Side-chain changes in a nanobody against a bacterial TIGR04076 family protein

Target, a TIGR04076 family protein or one domain of it: MRDLKVEVVEVKERCGARHKVGDTFYIRGEGTIEIPAGKRACIFALNSLFPFLTTKQREDELPDDDWIAETELLTCPDPKGVLFKVVPLK

Starting nanobody, numbered sequentially rather than by an antibody scheme: QVQLQESGGGLVQPGSSLRLSCAASGFTFDNFEMHWVRQAPGKGPEWVSIIRSDGSRANYATSVKGRFSISRDNPSKTLYLQMNSLRPEDSAVYYCAREVGVTYRRPHSPRSYDYRGQGTQVTVSS

Co-folded model of the target and the binder:
């Protein structure tokens, strides 16, 4: 199971949680989140990401054509909001 | 603004090879997974291939697997499609594309692309 980096790569119009491009947080071990000191993460975005994250941590166990194995870019619930890049570390 | 510009198409005989290029600008290319999509006259868009943002993993439609190879050069912001053993059914306009991103996608759901180029024509005929 691999740790993940989650990074904001675009803000399409605006974000009510004030996310900015470059904002980063991490998924460590089995289902823990690490948010760097002084940073915050939108709880609505996290909620929409959670079904994806734990399976993405195991992407090496998925078929090559599995949509989670193929996908790095996810939106927050607002279609005009934030685009996250989610990639395994290591 | 985001721009994608495809090149390298042409008229070739069956069994030939071509290499398509796509020049990207106006966004941080290195952050995005990229796609090739093709469209033949009278048909809807057909997904061809995907490559991860760092180039580490690629996948292909079953109709082209084993014949086509996607690659990217992040320093030059360029996406490539090497097409070998071309067949008449590969004739289409080829587009490079950037996907919108998703929170969930059902199996077989159509992909959505927020940007694509003008396309490059590939014609395979005797």
């Amino acid at each position: 199971m691999r740790d993940l980096k989650v990074e904001v790569v675009e803000v399409k119009e605006r974000c009510g949680a004030r996310h900015k491009v470059g904002d980063t947080f991490y998924i460590r071990g089995e289902g823990t989140i690490e948010i760097p000191a002084g940073k915050r993460a939108c709880i609505f975005a996290l909620n929409s990401l959670f079904p994806f994250l734990t399976t993405k941590q195991r992407e090496d166990e998925l078929p090559d054509d599995d949509w989670i194995a193929e996908t790095e870019l996810l939106t927050c619930p607002d279609p005009k909001g934030v685009l996250f890049k989610v990639v395994p570390l290591k | 603004q985001v721009q994608l510009q495809e090149s390298g198409g042409g008229l070739v005989q069956p069994g030939s090879s071509l290499r398509l290029s796509c020049a990207a600008s106006g966004f941080t290319f290195d952050n995005f997974e990229m796609h090739w999509v093709r469209q033949a006259p009278g048909k809807g868009p057909e997904w061809v291939s995907i490559i991860r943002s760092d180039g580490s993993r690629a996948n292909y439609a079953t109709s082209v697997k084993g014949r086509f190879s996607i690659s990217r050069d992040n320093p030059s912001k360029t996406l490539y499609l090497q097409m070998n053993s071309l067949r008449p059914e590969d004739s289409a306009v080829y587009y490079c594309a950037r996907e919108v991103g998703v929170t969930y996608r059902r199996p077989h759901s159509p992909r959505s692309y927020d940007y694509r180029g003008q396309g490059t024509q590939v014609t395979v005929s005797s």

Every structure and binding outcome here is a computed prediction, and none has been measured.

1. Is Arg57Lys, in the binder's CDR2, favourable or unfavourable for binding? Prediction: Neither; it looks neutral. Lysine keeps the salt bridge that arginine makes with target Asp64, so either positive side chain seems to serve. The starting design remains the template, meaning the best design so far, on which each change is made and judged.

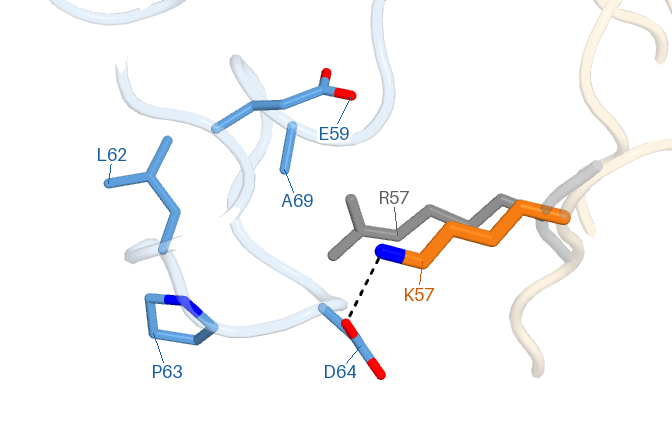
Arg57Lys, with the old side chain gray, the new one orange and target residues, including Glu59 and Asp64, blue. Here and below, any dashes link polar atoms that lie close in one sampled model; only those that persist from model to model count as bonds in the text.

2. Is Tyr104Pro, in CDR3, a gain or a loss for binding? Prediction: Seemingly a gain. Tyrosine rests against target Trp67, whereas proline sits against target Ser48 and Leu74, and binder Thr103 gains a hydrogen bond to target Thr75. A smaller residue may let the loop settle more closely. The change joins the template.

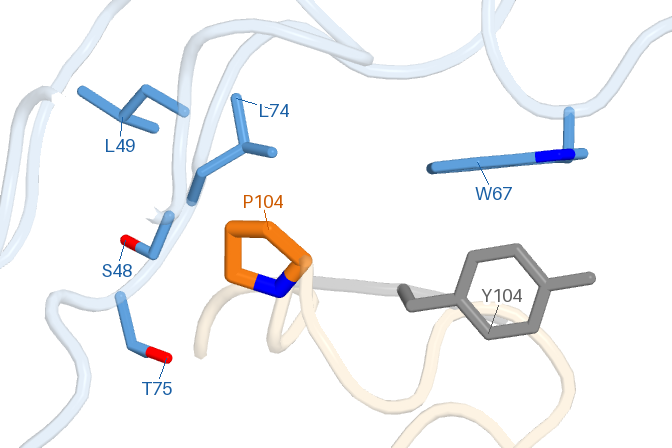
Tyr104Pro with target Ser48, Trp67 and Leu74.

3. Does Glu33Arg, in CDR1, make the nanobody bind better? Prediction: No, it binds far worse. Glutamate hydrogen-bonds to the backbone of target Glu72 and Leu73, despite lying near Glu72's negative charge. With arginine, the complex cannot be modelled reliably. An opposite charge looks attractive on paper, but the longer side chain may not fit.

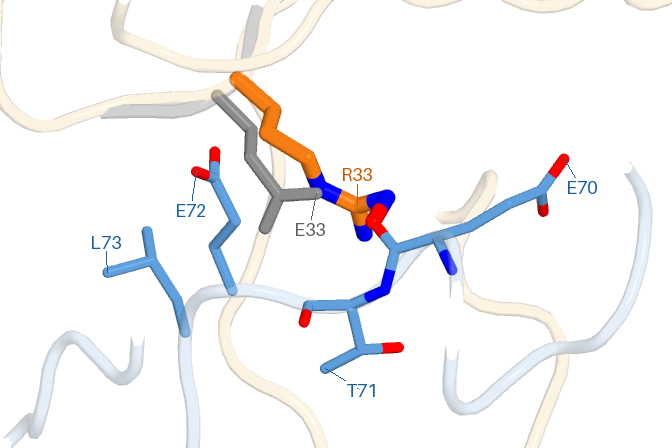
Glu33Arg with target Glu70, Thr71, Glu72 and Leu73.

4. What does Glu33Gln do to the strength of the complex? Prediction: Strengthens it greatly. Glutamine keeps glutamate's contacts with target Thr71, Glu72 and Leu73 and adds a hydrogen bond to the backbone of target Glu70. The likely advantage is that an amide of nearly the same shape can donate hydrogen bonds and escapes repulsion from Glu72. The change is carried forward.

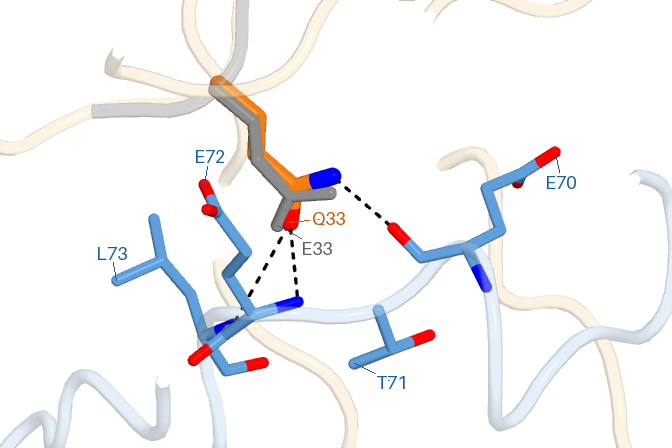
Glu33Gln beside the target stretch from Glu70 to Leu73.

5. Is Gln33His favourable or unfavourable for binding? Prediction: Strongly unfavourable. Glutamine bonds to the backbone of three consecutive target residues, while histidine yields no dependable model of the complex. A rigid ring probably cannot reproduce the amide's reach and geometry. The template keeps Gln33.

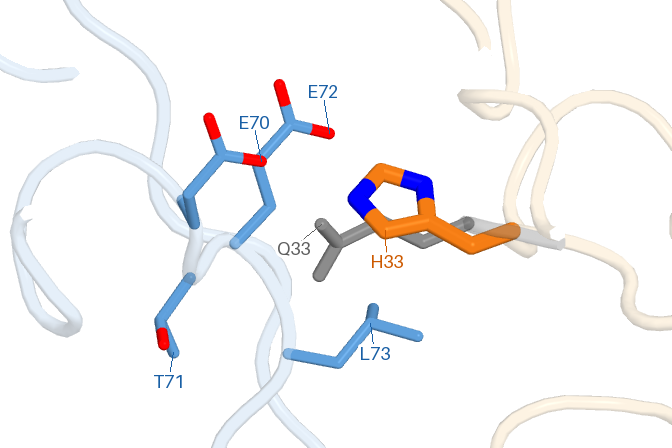
Gln33His with target Glu70, Glu72 and Leu73.

6. Is Pro104Ala a gain or a loss for binding? Prediction: Seemingly neither; a wash. Alanine touches Leu49 in a target helix in place of proline's partners, Ser48 and Leu74. This suggests that compactness matters more here than the proline ring itself. Pro104 stays.

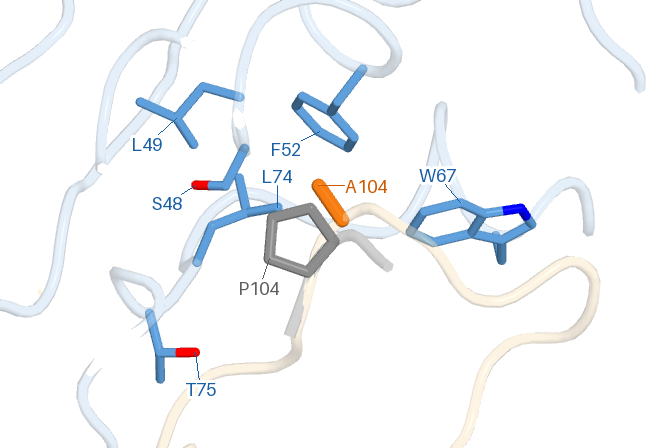
Pro104Ala with target Ser48, Leu49 and Leu74.

7. Does Ser53Asp, in CDR2, improve binding? Prediction: No, it binds worse. Serine hydrogen-bonds to both Glu72 and Lys85 of the target. Aspartate forms a salt bridge with Lys85 but brings a negative charge close to Glu72. A neutral hydroxyl seems better suited to lying between opposite charges, and Ser53 stays.

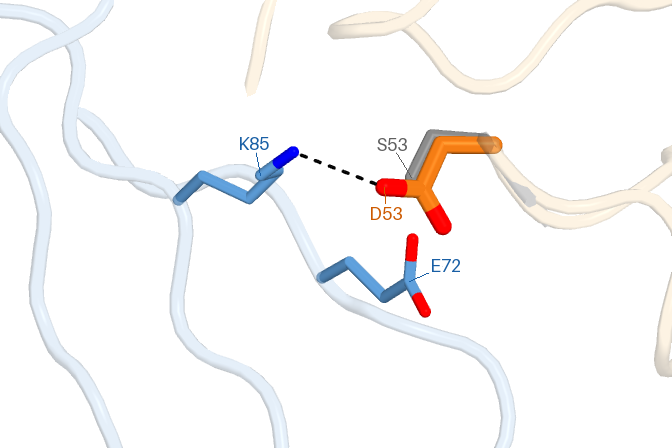
Ser53Asp with target Glu72 and Lys85.

8. What does Val102Tyr, in CDR3, do to the strength of the complex? Prediction: Nothing notable. Both residues lie against target Trp67, and tyrosine trades target Thr71 for Leu74. The backbone hydrogen bonds to the target strand at Leu73 and Thr75 persist, which may explain why the larger side chain matters little. Val102 stays.

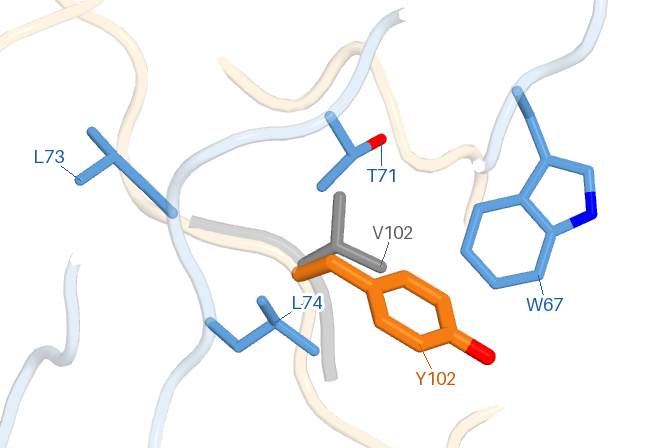
Val102Tyr with target Trp67, Thr71, Leu73 and Leu74.

9. Is Arg57Tyr favourable or unfavourable for binding? Prediction: Unfavourable. In the current template, arginine forms salt bridges with target Glu59 and Asp64. Tyrosine replaces them with packing and hydrogen bonds at target Asp64 and Glu70. Since lysine is tolerated, the lost positive charge is the likely cost. Arg57 stays.

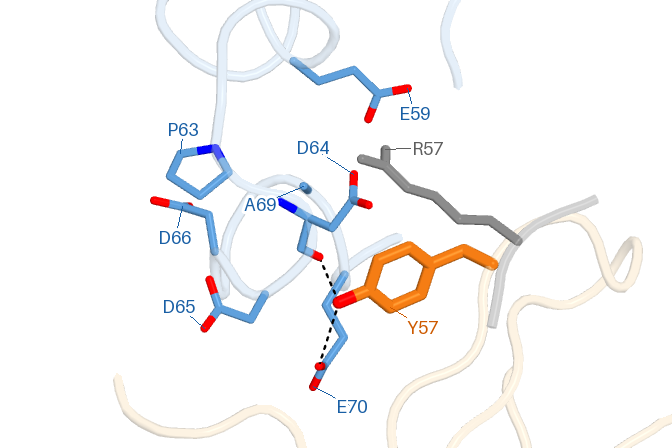
Arg57Tyr with target Glu59, Asp64 and Glu70.

10. Is Arg105Tyr, in CDR3, a gain or a loss for binding? Prediction: Apparently neither. Arginine has no lasting contact in the template, while tyrosine hydrogen-bonds to the backbone of target Asn47 and rests on target Ser48 and Pro51. The added contacts bring no evident benefit, and the template is unchanged.

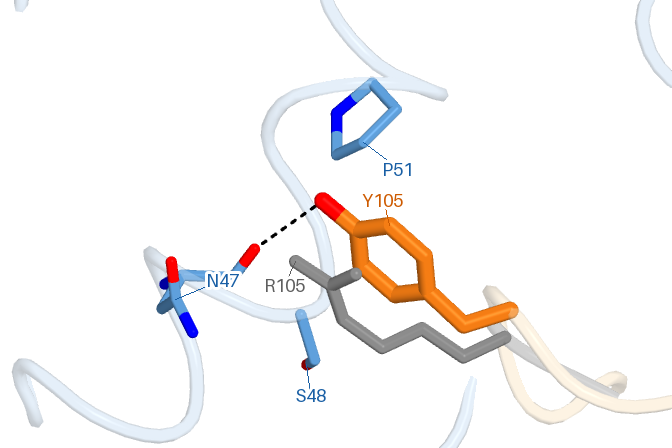
Arg105Tyr with target Asn47, Ser48 and Pro51.

11. Does Gly101Tyr, in CDR3, make the nanobody bind better? Prediction: No, it binds far worse. Glycine only grazes target Leu73, Leu74, Thr75 and Leu83. Tyrosine meets target Trp67 and Thr71 and pairs with the backbone of Leu73 and Thr75, the role binder Val102 plays in the template. Val102 loses its Trp67 contact, suggesting that the added bulk pushes the loop out of register.

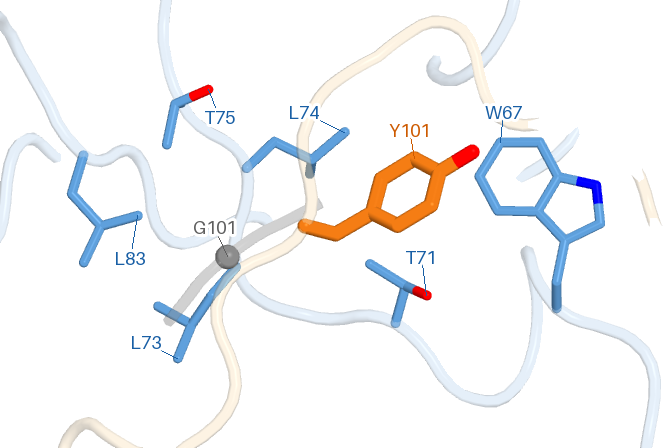
Gly101Tyr with target Trp67, Thr71, Leu73 and Thr75.

12. What does Arg111Asn, in CDR3, do to the strength of the complex? Prediction: Weakens it. Arginine's salt bridge with target Glu70 disappears, and asparagine finds no regular partner, probably because it is short and uncharged. Binder Val102 and Thr103 also lose contacts. Arg111 stays.

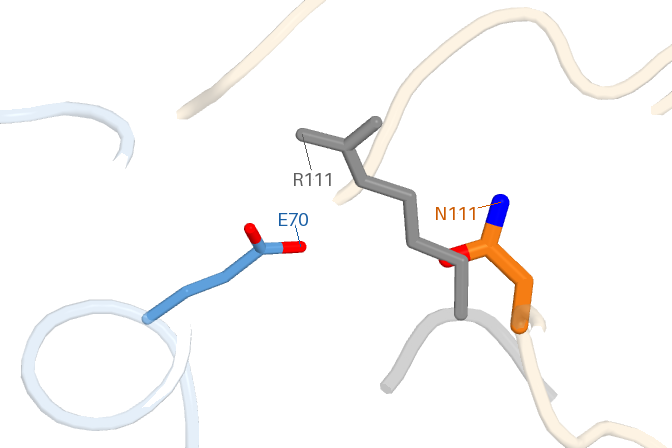
Arg111Asn with target Glu70.

13. Is Phe32Arg, in CDR1, favourable or unfavourable for binding? Prediction: Neither; it looks neutral. Phenylalanine's hydrophobic contact with target Leu73 and Leu83 gives way to a salt bridge with target Glu10. Binder Arg98 loses its own bridge to Glu10, while binder Asn31 gains a hydrogen bond to target Lys85, so gains and losses may cancel. Phe32 stays.

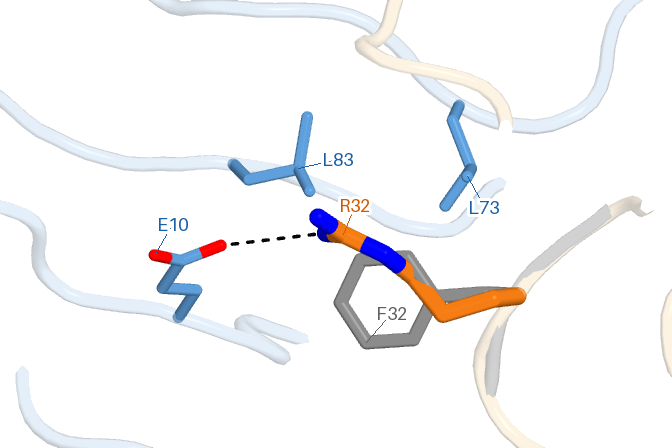
Phe32Arg with target Glu10, Leu73 and Leu83.

14. Is Thr103Ser, in CDR3, a gain or a loss for binding? Prediction: Seemingly a gain. Threonine hydrogen-bonds to target Thr75, whereas serine, one methyl group smaller, hardly reaches it. The contacts do not explain the improvement. Ser103 enters the template.

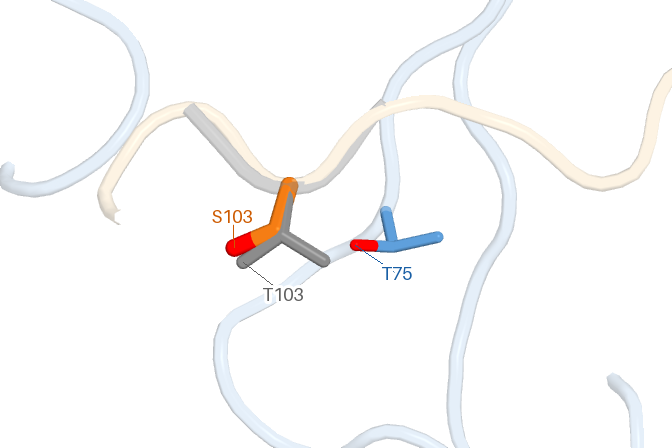
Thr103Ser with target Thr75.

15. Does Arg98Gly, at the start of CDR3, improve binding? Prediction: No, it binds worse. Glycine gives up arginine's salt bridge to Glu10 on a target strand and makes no consistent contact. Losing that pair, perhaps along with some loop stiffness, seems to outweigh a new contact between binder His108 and target Trp67. Arg98 stays.

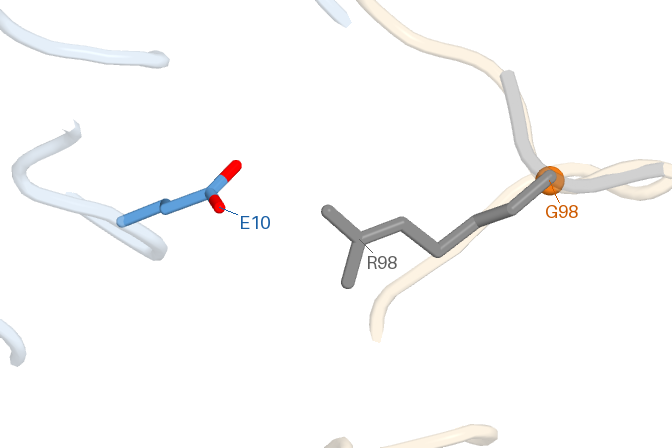
Arg98Gly with target Glu10.

16. What does Asn59Tyr, in CDR2, do to the strength of the complex? Prediction: Weakens it. Asparagine hydrogen-bonds to target Glu70 and the backbone of target Asp64. Tyrosine leans on both and bonds to the backbone of target Ala69 instead, while binder Ile50 loses touch with Glu70. The small amide probably fits this acidic patch better, and Asn59 stays.

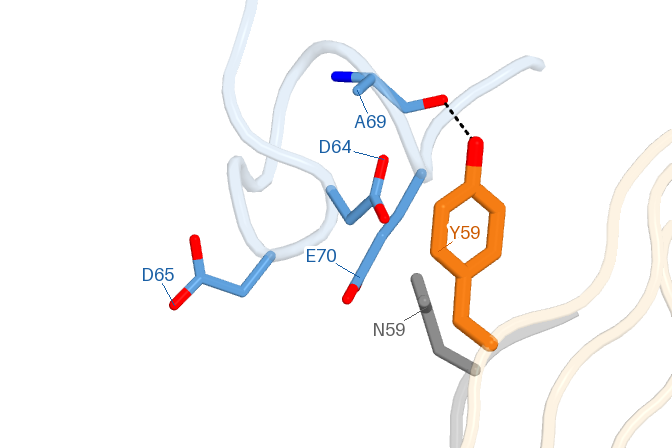
Asn59Tyr with target Asp64, Ala69 and Glu70.

17. Is Gly101Gln favourable or unfavourable for binding? Prediction: Strongly unfavourable. Glutamine presses on target Thr75 and Leu83, which glycine only brushes, but binder Gln33 loses its hydrogen bonds to the backbone of target Glu72 and Leu73. Together with the tyrosine result, this suggests there is little room for a side chain. Gly101 stays.

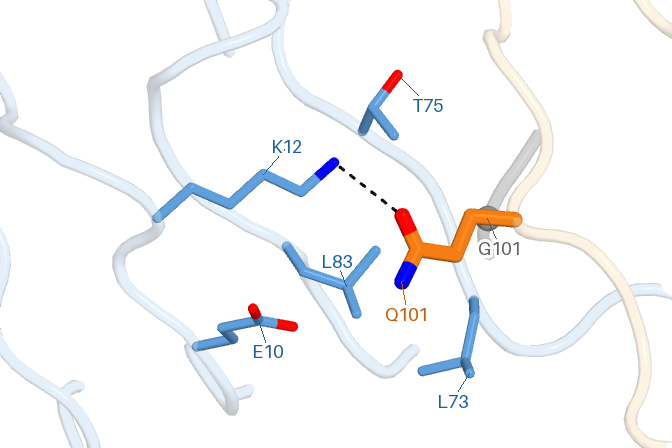
Gly101Gln with target Leu73, Thr75 and Leu83.

18. Is Val100Pro, in CDR3, a gain or a loss for binding? Prediction: Seemingly a gain. Valine makes only glancing contact with target Lys12, Thr75 and Leu83, whereas proline's backbone hydrogen-bonds to Lys12. The ring may hold the loop in a shape that presents its carbonyl to the lysine. The change joins the template.

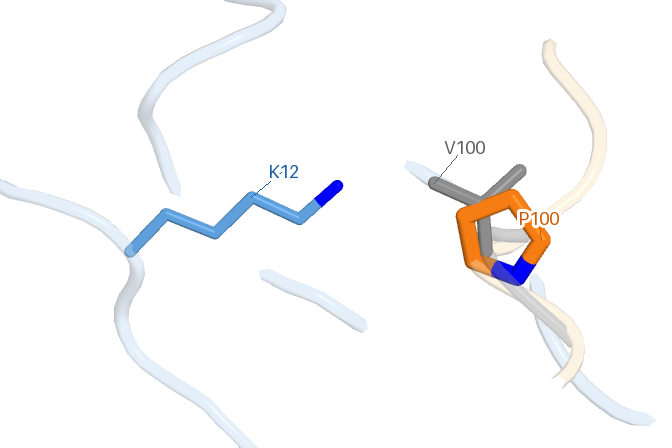
Val100Pro with target Lys12.

19. Does Arg111Leu make the nanobody bind better? Prediction: No, it binds far worse. Leucine loses the salt bridge with target Glu70 and has no stable contact of its own, and the bond from binder Pro100 to target Lys12 also goes. As with asparagine, the missing positive charge is a likely cause. The template is unchanged.

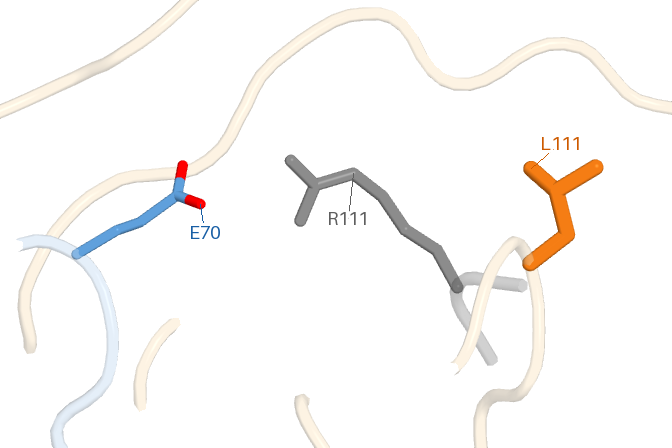
Arg111Leu with target Glu70.

The best design overall is the template from trial 18, Glu33Gln/Val100Pro/Thr103Ser/Tyr104Pro. Its interface is modelled with confidence, and it is predicted to bind far better than the starting nanobody.

Final sequence: QVQLQESGGGLVQPGSSLRLSCAASGFTFDNFQMHWVRQAPGKGPEWVSIIRSDGSRANYATSVKGRFSISRDNPSKTLYLQMNSLRPEDSAVYYCAREPGVSPRRPHSPRSYDYRGQGTQVTVSS

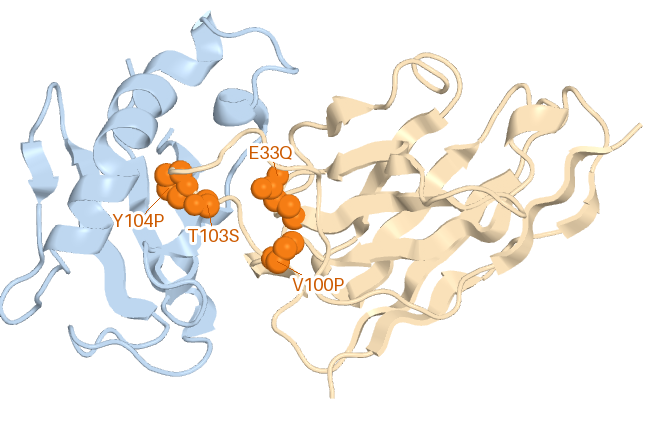
The whole final complex, with the target pale blue, the binder pale orange and the side chains that differ from the start as orange spheres.

The predictions favour a binder that fits closely along the target backbone from Glu70 to Thr75. Binder position 33 does best with glutamine, whose neutral amide bonds to that stretch, while position 102 pairs backbone to backbone with it as either valine or tyrosine. The surrounding CDR3 does best with compact residues: proline at 100, glycine at 101, serine at 103, and proline or alanine at 104.

Around this core, the predictions favour positive side chains facing the target's acidic residues: binder Arg98 at target Glu10, binder Arg111 at target Glu70, and arginine or lysine at binder position 57, near target Glu59, Asp60 and Asp64. Small, neutral hydrogen-bonding residues suit binder positions 53 (serine) and 59 (asparagine). Binder positions 32 and 105 each tolerate the one replacement tried.

The changes to avoid in the binder, by these predictions, are arginine or histidine at 33, bulk at 101, aspartate at 53, tyrosine at 59, and loss of the positive charge at 57, 98 or 111. Extra contacts alone do not imply better predicted binding, especially when they displace existing hydrogen bonds or salt bridges.